Antibody variants against an XdhC family protein

The target is an XdhC family protein from Gammaproteobacteria.

Target sequence: MNIFTEAAKLEEQNCPFAMAQIVDSRGSTPRHSAQMLVRADGSIVGTIGGGMVERKVIEESLQALQERKPRLFHGRMARNGADAVGSDCGGAMSVFISGHG

Starting antibody Fv, numbered sequentially along each chain: VH: EVQLVQSGAEVKKPGESLKISCKGSGYTSTRYWIGWVRQMPGKGLEWMGIILPDLSITRYSPSFQGQVTISADKSITTAYLQWSSLKASDTAMYYCARAELGSGLPFDYWGQGTLVTVSS VL: DIVMTQTPLSSPVTLGQPASISCRSSQSLLDSDGNSLLSWLQQRPGQPPRLLIYKASNRASGVPDRFSGSGAGTDFTLKISRVEAEDVGVYYCMQTLKEPATFGGGTKVEIK

Predicted starting complex, target first:
Amino acid sequence: MNIFTEAAKLEEQNCPFAMAQIVDSRGSTPRHSAQMLVRADGSIVGTIGGGMVERKVIEESLQALQERKPRLFHGRMARNGADAVGSDCGGAMSVFISGHG
Amino acid sequence: EVQLVQSGAEVKKPGESLKISCKGSGYTSTRYWIGWVRQMPGKGLEWMGIILPDLSITRYSPSFQGQVTISADKSITTAYLQWSSLKASDTAMYYCARAELGSGLPFDYWGQGTLVTVSS
Amino acid sequence: DIVMTQTPLSSPVTLGQPASISCRSSQSLLDSDGNSLLSWLQQRPGQPPRLLIYKASNRASGVPDRFSGSGAGTDFTLKISRVEAEDVGVYYCMQTLKEPATFGGGTKVEIK
């Protein structure tokens, strides 16, 4: 599904949502450019690469809706292990998150 | 085994404050909304609002905004519903229920209810 | 607010016979993923509500297969294929597409 089509539908319904966009990436990351829409219950359209980073971006998106303020999330990719947020070692990304509605 | 255990029944007078609790167990609390639902005597169900305790994100039905406070202590997996000044019309059964984050908010487990009676 | 209308208000049923409960919403409950965000709850006498069906047709864990949900958009049906004594209670539909979430007025199922 196209995230902009979903955003338009949610705007028509006056349903709050957040948009998350990778705005900077370094090293090896699952994605270097991606977008994700986060609904008010925490469901999503699209992806920013999965894993722990995506889970944290969902949380930051819900906070952006609560606060009605944009957020900039900085995530680091760890080596594979309990703290790994993806398959890549040494990567980093920044995700801009804006709330709508 | 998932459980939501609510605090016991309350008998109060108008103007008194009250805070009732909903303690969860048997699951990881970080990915679950907790909702509060009112059932007035002999009546149906009313959605009051929800909280995501890990993030302290709270939303209210417009009918209850400013009438109650929903809060949580994630360290003990407990959500709260409180009134600063009870009215006789607050007499009802109050349920808590959980819904998984991102699930479309079906309430899959419910507490046993807390009966609140407010009378002169 | 999305208004949820249930019929009938009361459904007396002979043991072993089917029961059917209707729920209509004032707006479509269909989300863009193709799910209708409609749940059915059972409240037995003196007990809290219990989730039976979510997303219009999915049975919750531990719910007997005599319970089934159908419908999409604005019109939904809960069916009990063979009513048992333990099925006595009030059944509610609930929408969660748009906040505030709202419930139908309830349908009382009782044995006649």
């Amino acid at each position: 599904m196209n995230i902009f089509t979903e955003a338009a539908k949610l705007e028509e319904q006056n349903c709050p949502f957040a948009m998350a966009q990778i705005v900077d990436s370094r090293g090896s990351t699952p994605r270097h450019s991606a977008q994700m829409l986060v609904r008010a219950d925490g469901s999503i359209v699209g992806t920013i690469g999965g894993g722990m980073v995506e889970r944290k971006v969902i949380e930051e998106s819900l906070q952006a809706l609560q606060e009605r303020k944009p957020r900039l999330f900085h995530g680091r990719m760890a080596r594979n292990g309990a703290d790994a947020v993806g398959s890549d070692c040494g990567g980093a990304m920044s995700v801009f998150i804006s709330g709508h509605g | 085994e998932v459980q939501l255990v609510q605090s016991g029944a309350e008998v109060k007078k108008p103007g008194e404050s009250l805070k009732i609790s909903c303690k969860g167990s048997g699951y990881t609390s970080t990915r679950y909304w907790i909702g509060w639902v009112r059932q007035m005597p002999g009546k149906g169900l009313e959605w009051m609002g929800i909280i995501l305790p890990d993030l302290s994100i709270t939303r209210y039905s417009p009918s209850f905004q400013g009438q109650v406070t929903i809060s949580a202590d994630k360290s003990i997996t407990t959500a709260y519903l409180q009134w600063s000044s009870l009215k006789a019309s607050d007499t009802a059964m109050y349920y808590c229920a959980r819904a998984e984050l991102g699930s479309g908010l079906p309430f899959d487990y419910w507490g046993q209810g807390t009966l609140v009676t407010v009378s002169s | 607010d999305i208004v949820m209308t249930q019929t009938p208000l009361s459904s007396p049923v002979t043991l072993g016979q089917p029961a059917s409960i209707s729920c209509r919403s004032s707006q479509s409950l269909l989300d863009s993923d193709g799910n209708s965000l409609l749940s059915w709850l059972q409240q037995r006498p003196g007990q809290p509500p219990r989730l039976l069906i979510y997303k219009a047709s999915n049975r919750a864990s531990g719910v007997p297969d005599r319970f089934s949900g159908s419908g999409a958009g604005t019109d939904f049906t809960l069916k009990i294929s063979r009513v048992e004594a333990e099925d006595v209670g009030v059944y509610y539909c609930m929408q969660t597409l748009k906040e505030p979430a709202t419930f139908g007025g309830g349908t009382k199922v009782e044995i006649k």

All structures and binding outcomes here are computed predictions, untested by experiment.

1. Heavy L55 touches target E59 and Q63, and heavy L101 rests on target G42. What does heavy L55->S/L101->R do? Result: It is strongly disfavored by the calculation, with no reliable binding arrangement. Losing two nonpolar side chains may cost packing. The starting design remains the baseline.

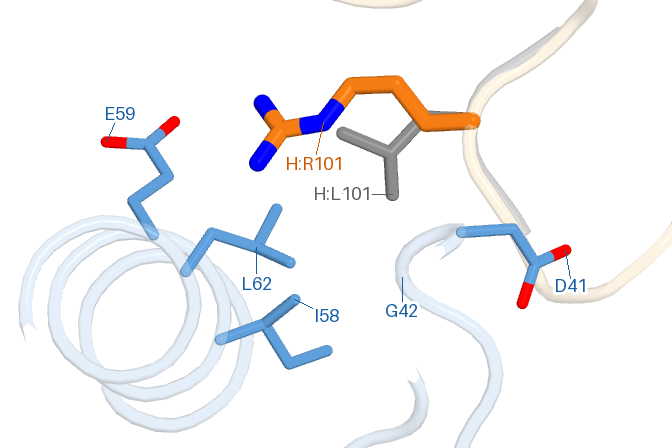
Heavy L101->R on the baseline pose near target G42 and L62, with the old side chain gray, the new orange and target residues blue. Here and below, any dashes link polar atoms that lie close in one sampled model; only those that persist from model to model count as bonds in the text.

2. Heavy R31 and D54 sit near like charges, target R55 and E59. How does heavy R31->D/D54->E fare? Result: Predicted binding is about the same, and the baseline stays. Heavy D31 forms a salt bridge with target R55 and heavy E54 has no stable contact, yet better charge matching brings no evident gain.

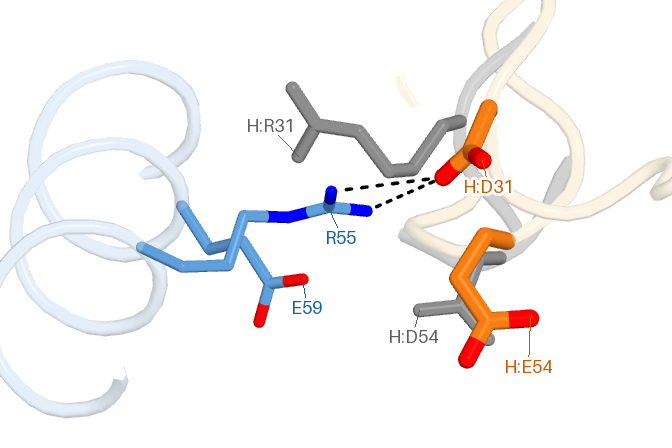
Heavy R31->D/D54->E with target R55 and E59.

3. Heavy L105 lies against target D41, while light K98 hydrogen-bonds to target Q13's backbone and touches C15. What about heavy L105->K / light K98->V? Result: The variant is far less likely to bind, by the model, which cannot place it reliably. Either mutation could be responsible.

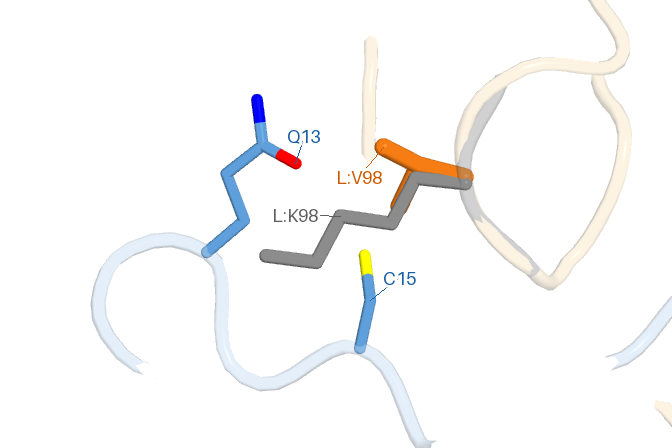
Light K98->V on the baseline pose, with target Q13 and C15.

4. Heavy G102 and G104 hydrogen-bond to target D41 through their backbones. What follows from heavy G102->F/G104->A? Result: The pair is predicted to impair binding severely, leaving no dependable pose. Added side chains may crowd the loop or restrict shapes that glycine allows.

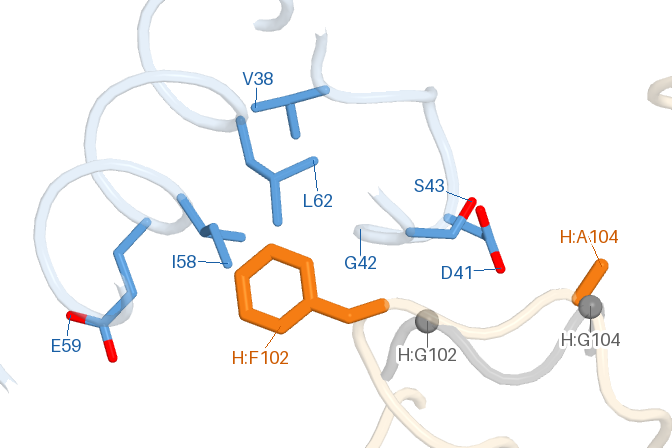
Heavy G102->F/G104->A on the baseline pose, around target D41, G42 and S43.

5. Heavy L101 meets target G42, and light K98 meets target Q13 and C15. How do amides fare, in heavy L101->N / light K98->Q? Result: The calculation strongly disfavors them and finds no convincing placement. Lost leucine packing or lysine reach might explain it.

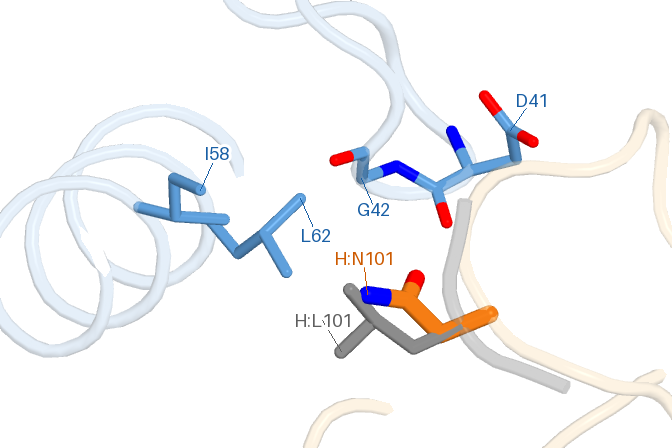
Heavy L101->N on the baseline pose, near target D41 and G42.

6. Heavy S103's backbone bonds to target D41, while light L30 has no lasting contact. What does heavy S103->K / light L30->N do? Result: It is predicted to improve binding and becomes the baseline. The backbone bond persists and light N30 finds no stable partner, so the contacts leave the gain unexplained.

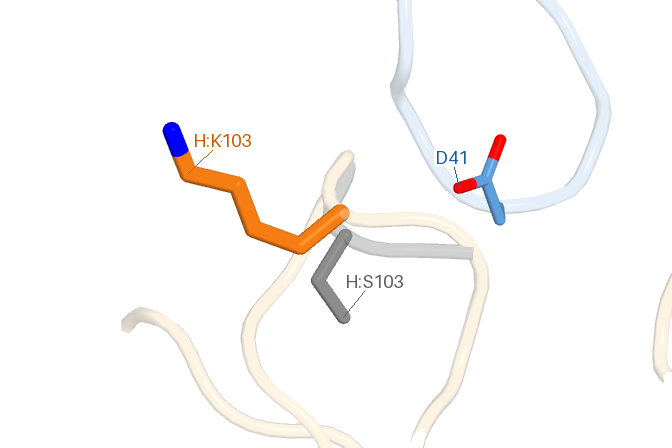
Heavy S103->K with target D41.

7. Heavy L105 touches target D41, light S32 meets target M1 and E6, and light D33 pairs with target R39. What about heavy L105->H / light S32->N/D33->W? Result: Binding is much less likely, by the model, and no trustworthy pose emerges. Added bulk and removal of a salt bridge are plausible causes.

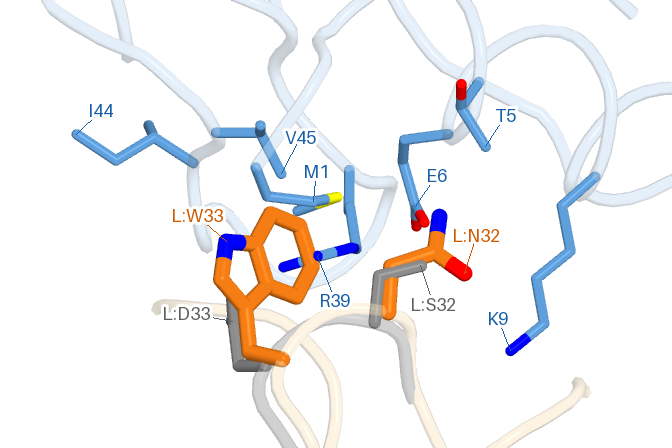
Light S32->N/D33->W on the baseline pose, near target M1, E6 and R39.

8. Heavy I57 nestles against target L62, Q63 and Q66, and light D33 pairs with target R39. How does heavy I57->T / light D33->I compare? Result: It is heavily disfavored by the calculation. Threonine gains a hydrogen bond to target Q63 but loses Q66 packing, and light I33 only grazes target M1 and R39. New contacts elsewhere apparently cannot offset the lost packing and salt bridge.

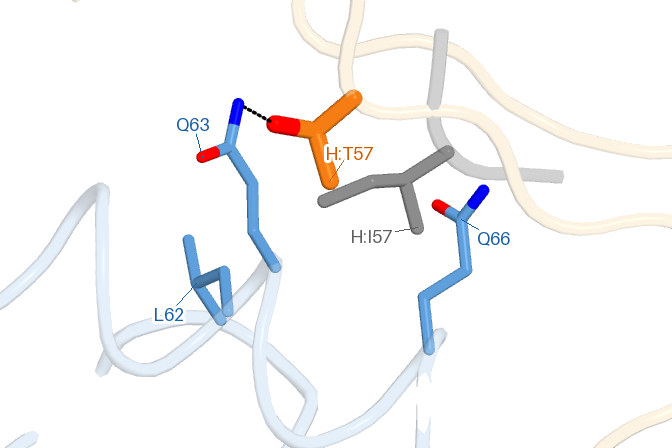
Heavy I57->T with target L62, Q63 and Q66.

9. Heavy R31 still faces target R55, and light L37 lacks a regular partner. What comes of heavy R31->D / light L37->K? Result: The calculation favors it, and both mutations join the baseline. Target R55 gains a salt bridge from heavy D31 and a backbone bond from heavy T30, while light K37 makes no stable contact. Charge pairing may help, though the same bridge accompanies no gain in variant 2.

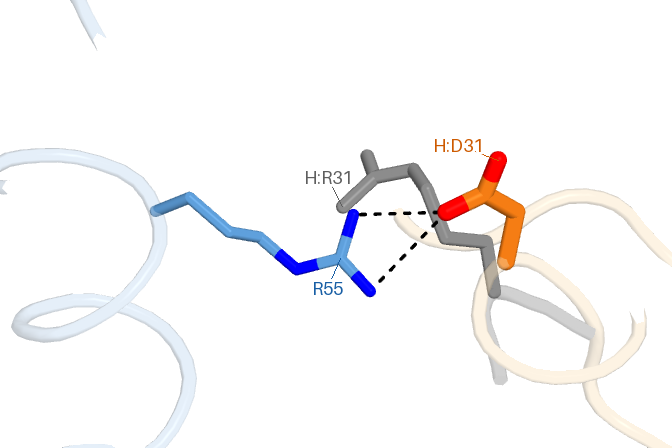
Heavy R31->D with target R55.

10. Heavy D31 pairs with target R55, heavy K103 bonds to target D41, and light N30 has no firm contact. What about heavy D31->R/K103->R / light N30->L? Result: This is predicted to impair binding. Both links to target R55 disappear, heavy R103 only brushes target D41, and light L30 grazes target Q13. Renewed charge repulsion probably contributes.

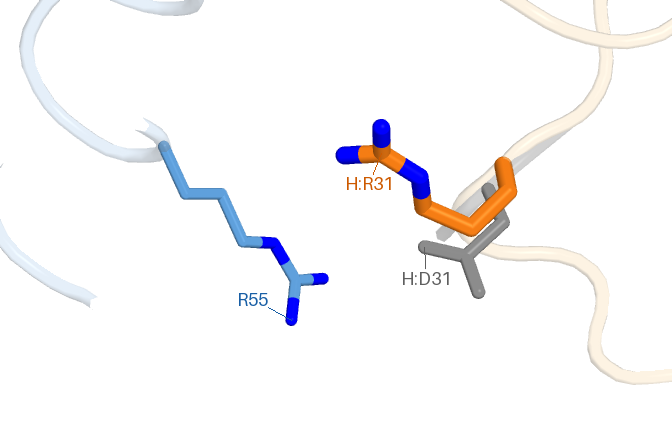
Heavy D31->R with target R55.

11. Heavy T30 bonds to target R55, heavy T58 grazes target Q66, and light K98 holds target Q13 and C15. What does heavy T30->Q/T58->R / light K98->H change? Result: Predicted binding is essentially level, so the baseline stands. Heavy Q30 keeps the backbone bond, heavy R58 adds one to target Q66, and light H98 packs without lysine's hydrogen bond. Gains and losses may cancel.

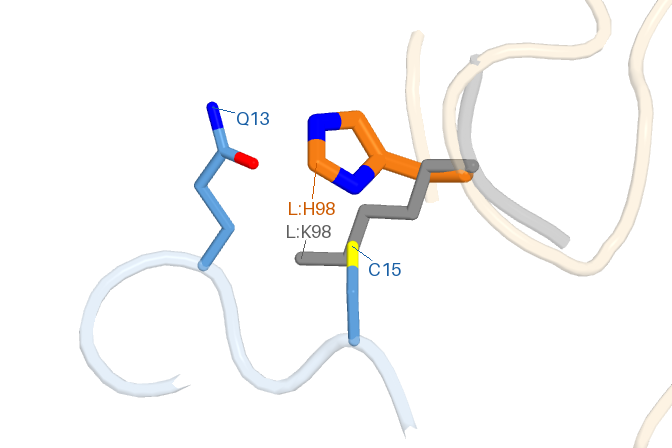
Light K98->H with target Q13 and C15.

12. Heavy L55 contacts target E59 and Q63, heavy G104 bonds to target D41, and light K98 reaches target Q13 and C15. How does heavy L55->Y/G104->N / light K98->G fare? Result: It is far less likely to bind, by the model. Tyrosine hydrogen-bonds to target E59, but heavy residues 103 to 105 lose their hold on target D41, and light G98 scarcely reaches target C15. Those losses probably dominate.

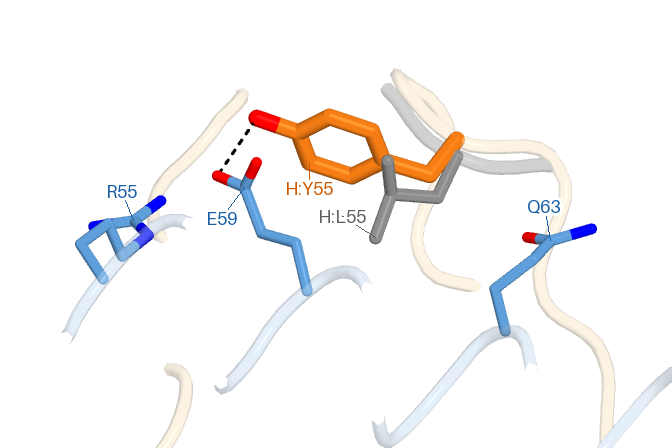
Heavy L55->Y with target R55, E59 and Q63.

13. Heavy S56's backbone bonds to target Q66, while light D31 has no consistent contact. What follows from heavy S56->D / light D31->N? Result: The calculation shows little preference, and neither mutation is kept. The backbone bond goes, and light N31 skims target E6, K9 and R39, suggesting that bond is dispensable here.

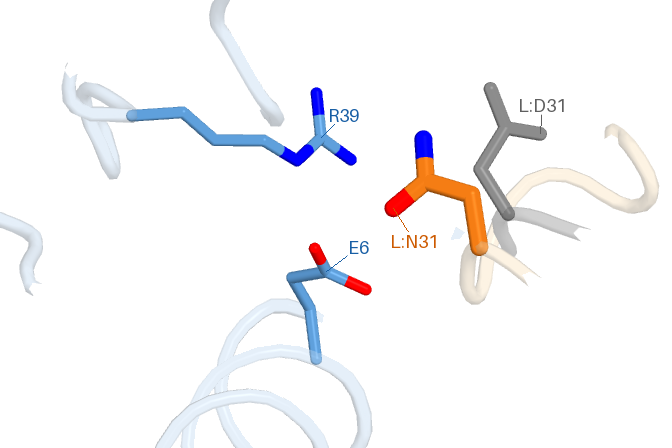
Light D31->N with target E6 and R39.

14. Heavy D54 sits near target E59, while light D31 and N35 lack stable contacts. What about heavy D54->E / light D31->N/N35->V? Result: It is predicted to improve binding and becomes the baseline. The new residues hardly touch the target, but heavy L55 now reaches target L62, light N30's backbone bonds to target Q13, and light S32 meets target T5. Eased repulsion and resettled loops may explain this, though no mutation is isolated.

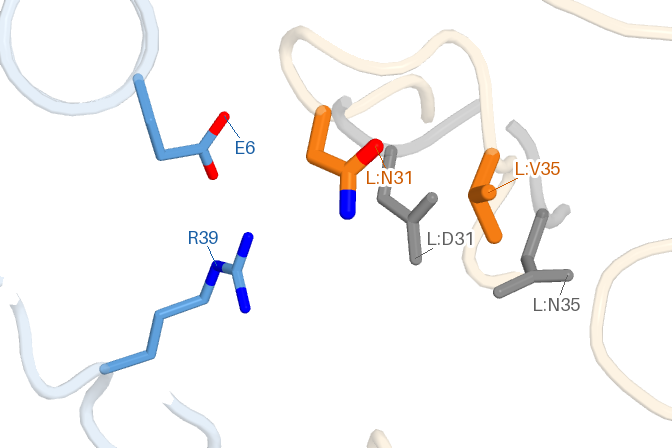
Light D31->N/N35->V with target E6 and R39.

15. Light N30 bonds to target Q13, and light K37 now lies near the like charge of target R39. What does light N30->L/K37->L do? Result: The calculation disfavors it. Target R39 regains bonds to light S32 and D33, but backbone bonds to target Q13, E6 and Q63 vanish. Removing the repulsion seems insufficient to repay that shift.

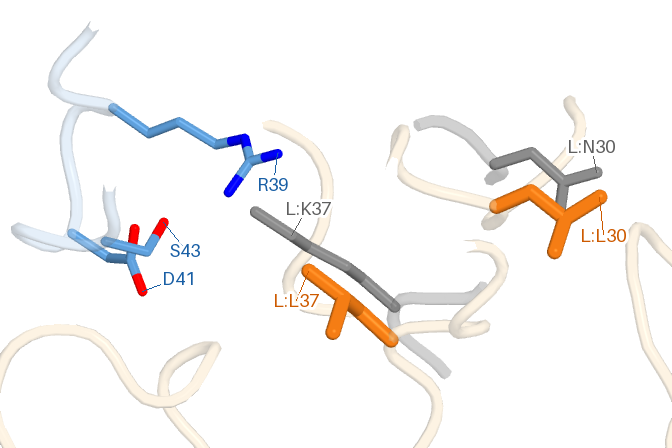
Light N30->L/K37->L with target R39, D41 and S43.

16. Heavy D31 pairs with target R55, and light D33 now leans on target M1. How does heavy D31->R / light D33->N compare? Result: It is predicted to impair binding greatly, with no credible pose. Repulsion from target R55 may compound the loss of the light-chain aspartate.

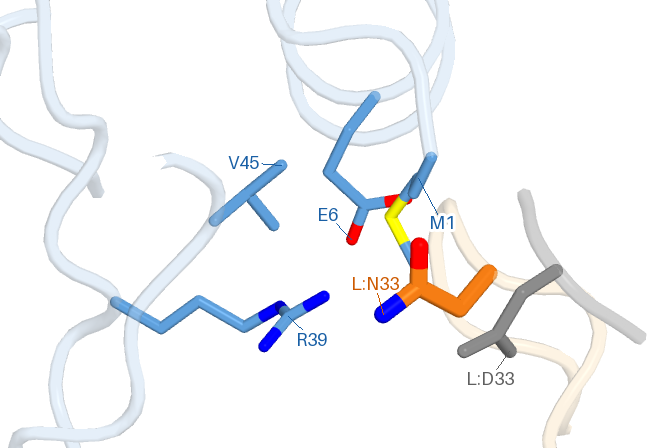
Light D33->N on the baseline pose, near target M1, E6 and R39.

17. Light D33 touches target M1, and light K98 contacts target Q13, N14 and C15. What comes of light D33->N/K98->V? Result: Binding is far less likely, by the model. Both replacements make only glancing contact, and the backbone bonds from heavy K103 and light N30 disappear, suggesting that loosening spreads across both chains.

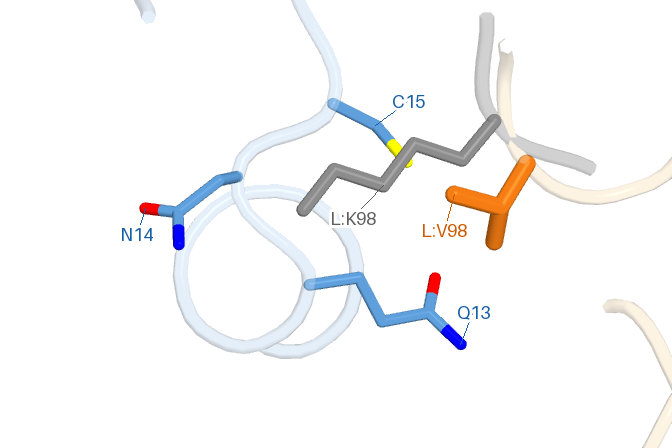
Light K98->V with target Q13, N14 and C15.

18. Heavy L101 now only brushes target D41, G42, R55 and L62, while heavy G104 bonds to target D41. What about heavy L101->I/G104->F? Result: It is disfavored by the calculation. Isoleucine meets target G42 and phenylalanine covers target R39 and S43, but heavy residues 103 to 105 lose their contacts with target D41. The added packing appears a poor exchange.

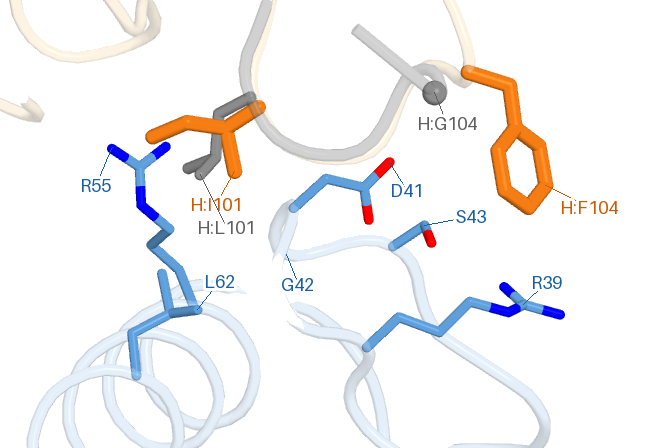
Heavy L101->I/G104->F with target R39, D41, G42 and S43.

Variant 14 is the best overall, with a confidently modelled interface and predicted binding far better than at the start. It carries heavy R31->D/D54->E/S103->K and light L30->N/D31->N/N35->V/L37->K.

Final sequence: VH: EVQLVQSGAEVKKPGESLKISCKGSGYTSTDYWIGWVRQMPGKGLEWMGIILPELSITRYSPSFQGQVTISADKSITTAYLQWSSLKASDTAMYYCARAELGKGLPFDYWGQGTLVTVSS VL: DIVMTQTPLSSPVTLGQPASISCRSSQSLNNSDGVSKLSWLQQRPGQPPRLLIYKASNRASGVPDRFSGSGAGTDFTLKISRVEAEDVGVYYCMQTLKEPATFGGGTKVEIK

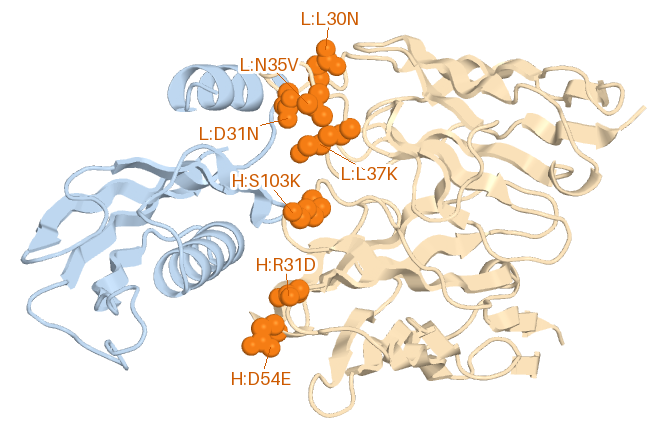
The final complex, target pale blue and binder pale orange, with side chains that differ from the start as orange spheres.

What does this target want? The predictions favor surrounding target D41 with backbone hydrogen bonds from heavy 102 to 104 and packing from heavy W33 and L105, while heavy R59 holds target A40. They favor keeping glycines at heavy 102 and 104, nonpolar heavy L55 and I57 along the target helix from E59 to Q66, and an acid at heavy 31 opposite target R55.

On the light chain, the favored design sets N30 against target Q13, small polar S32 against target E6, and D33 beside target M1. Light 98 appears to need enough reach for target Q13 and C15, which lysine and perhaps histidine provide. The predictions discourage enlarging those glycines, replacing light D33, shortening light 98, or trading nonpolar contact residues for polar ones. Because every variant combines mutations, each single-position preference remains an inference.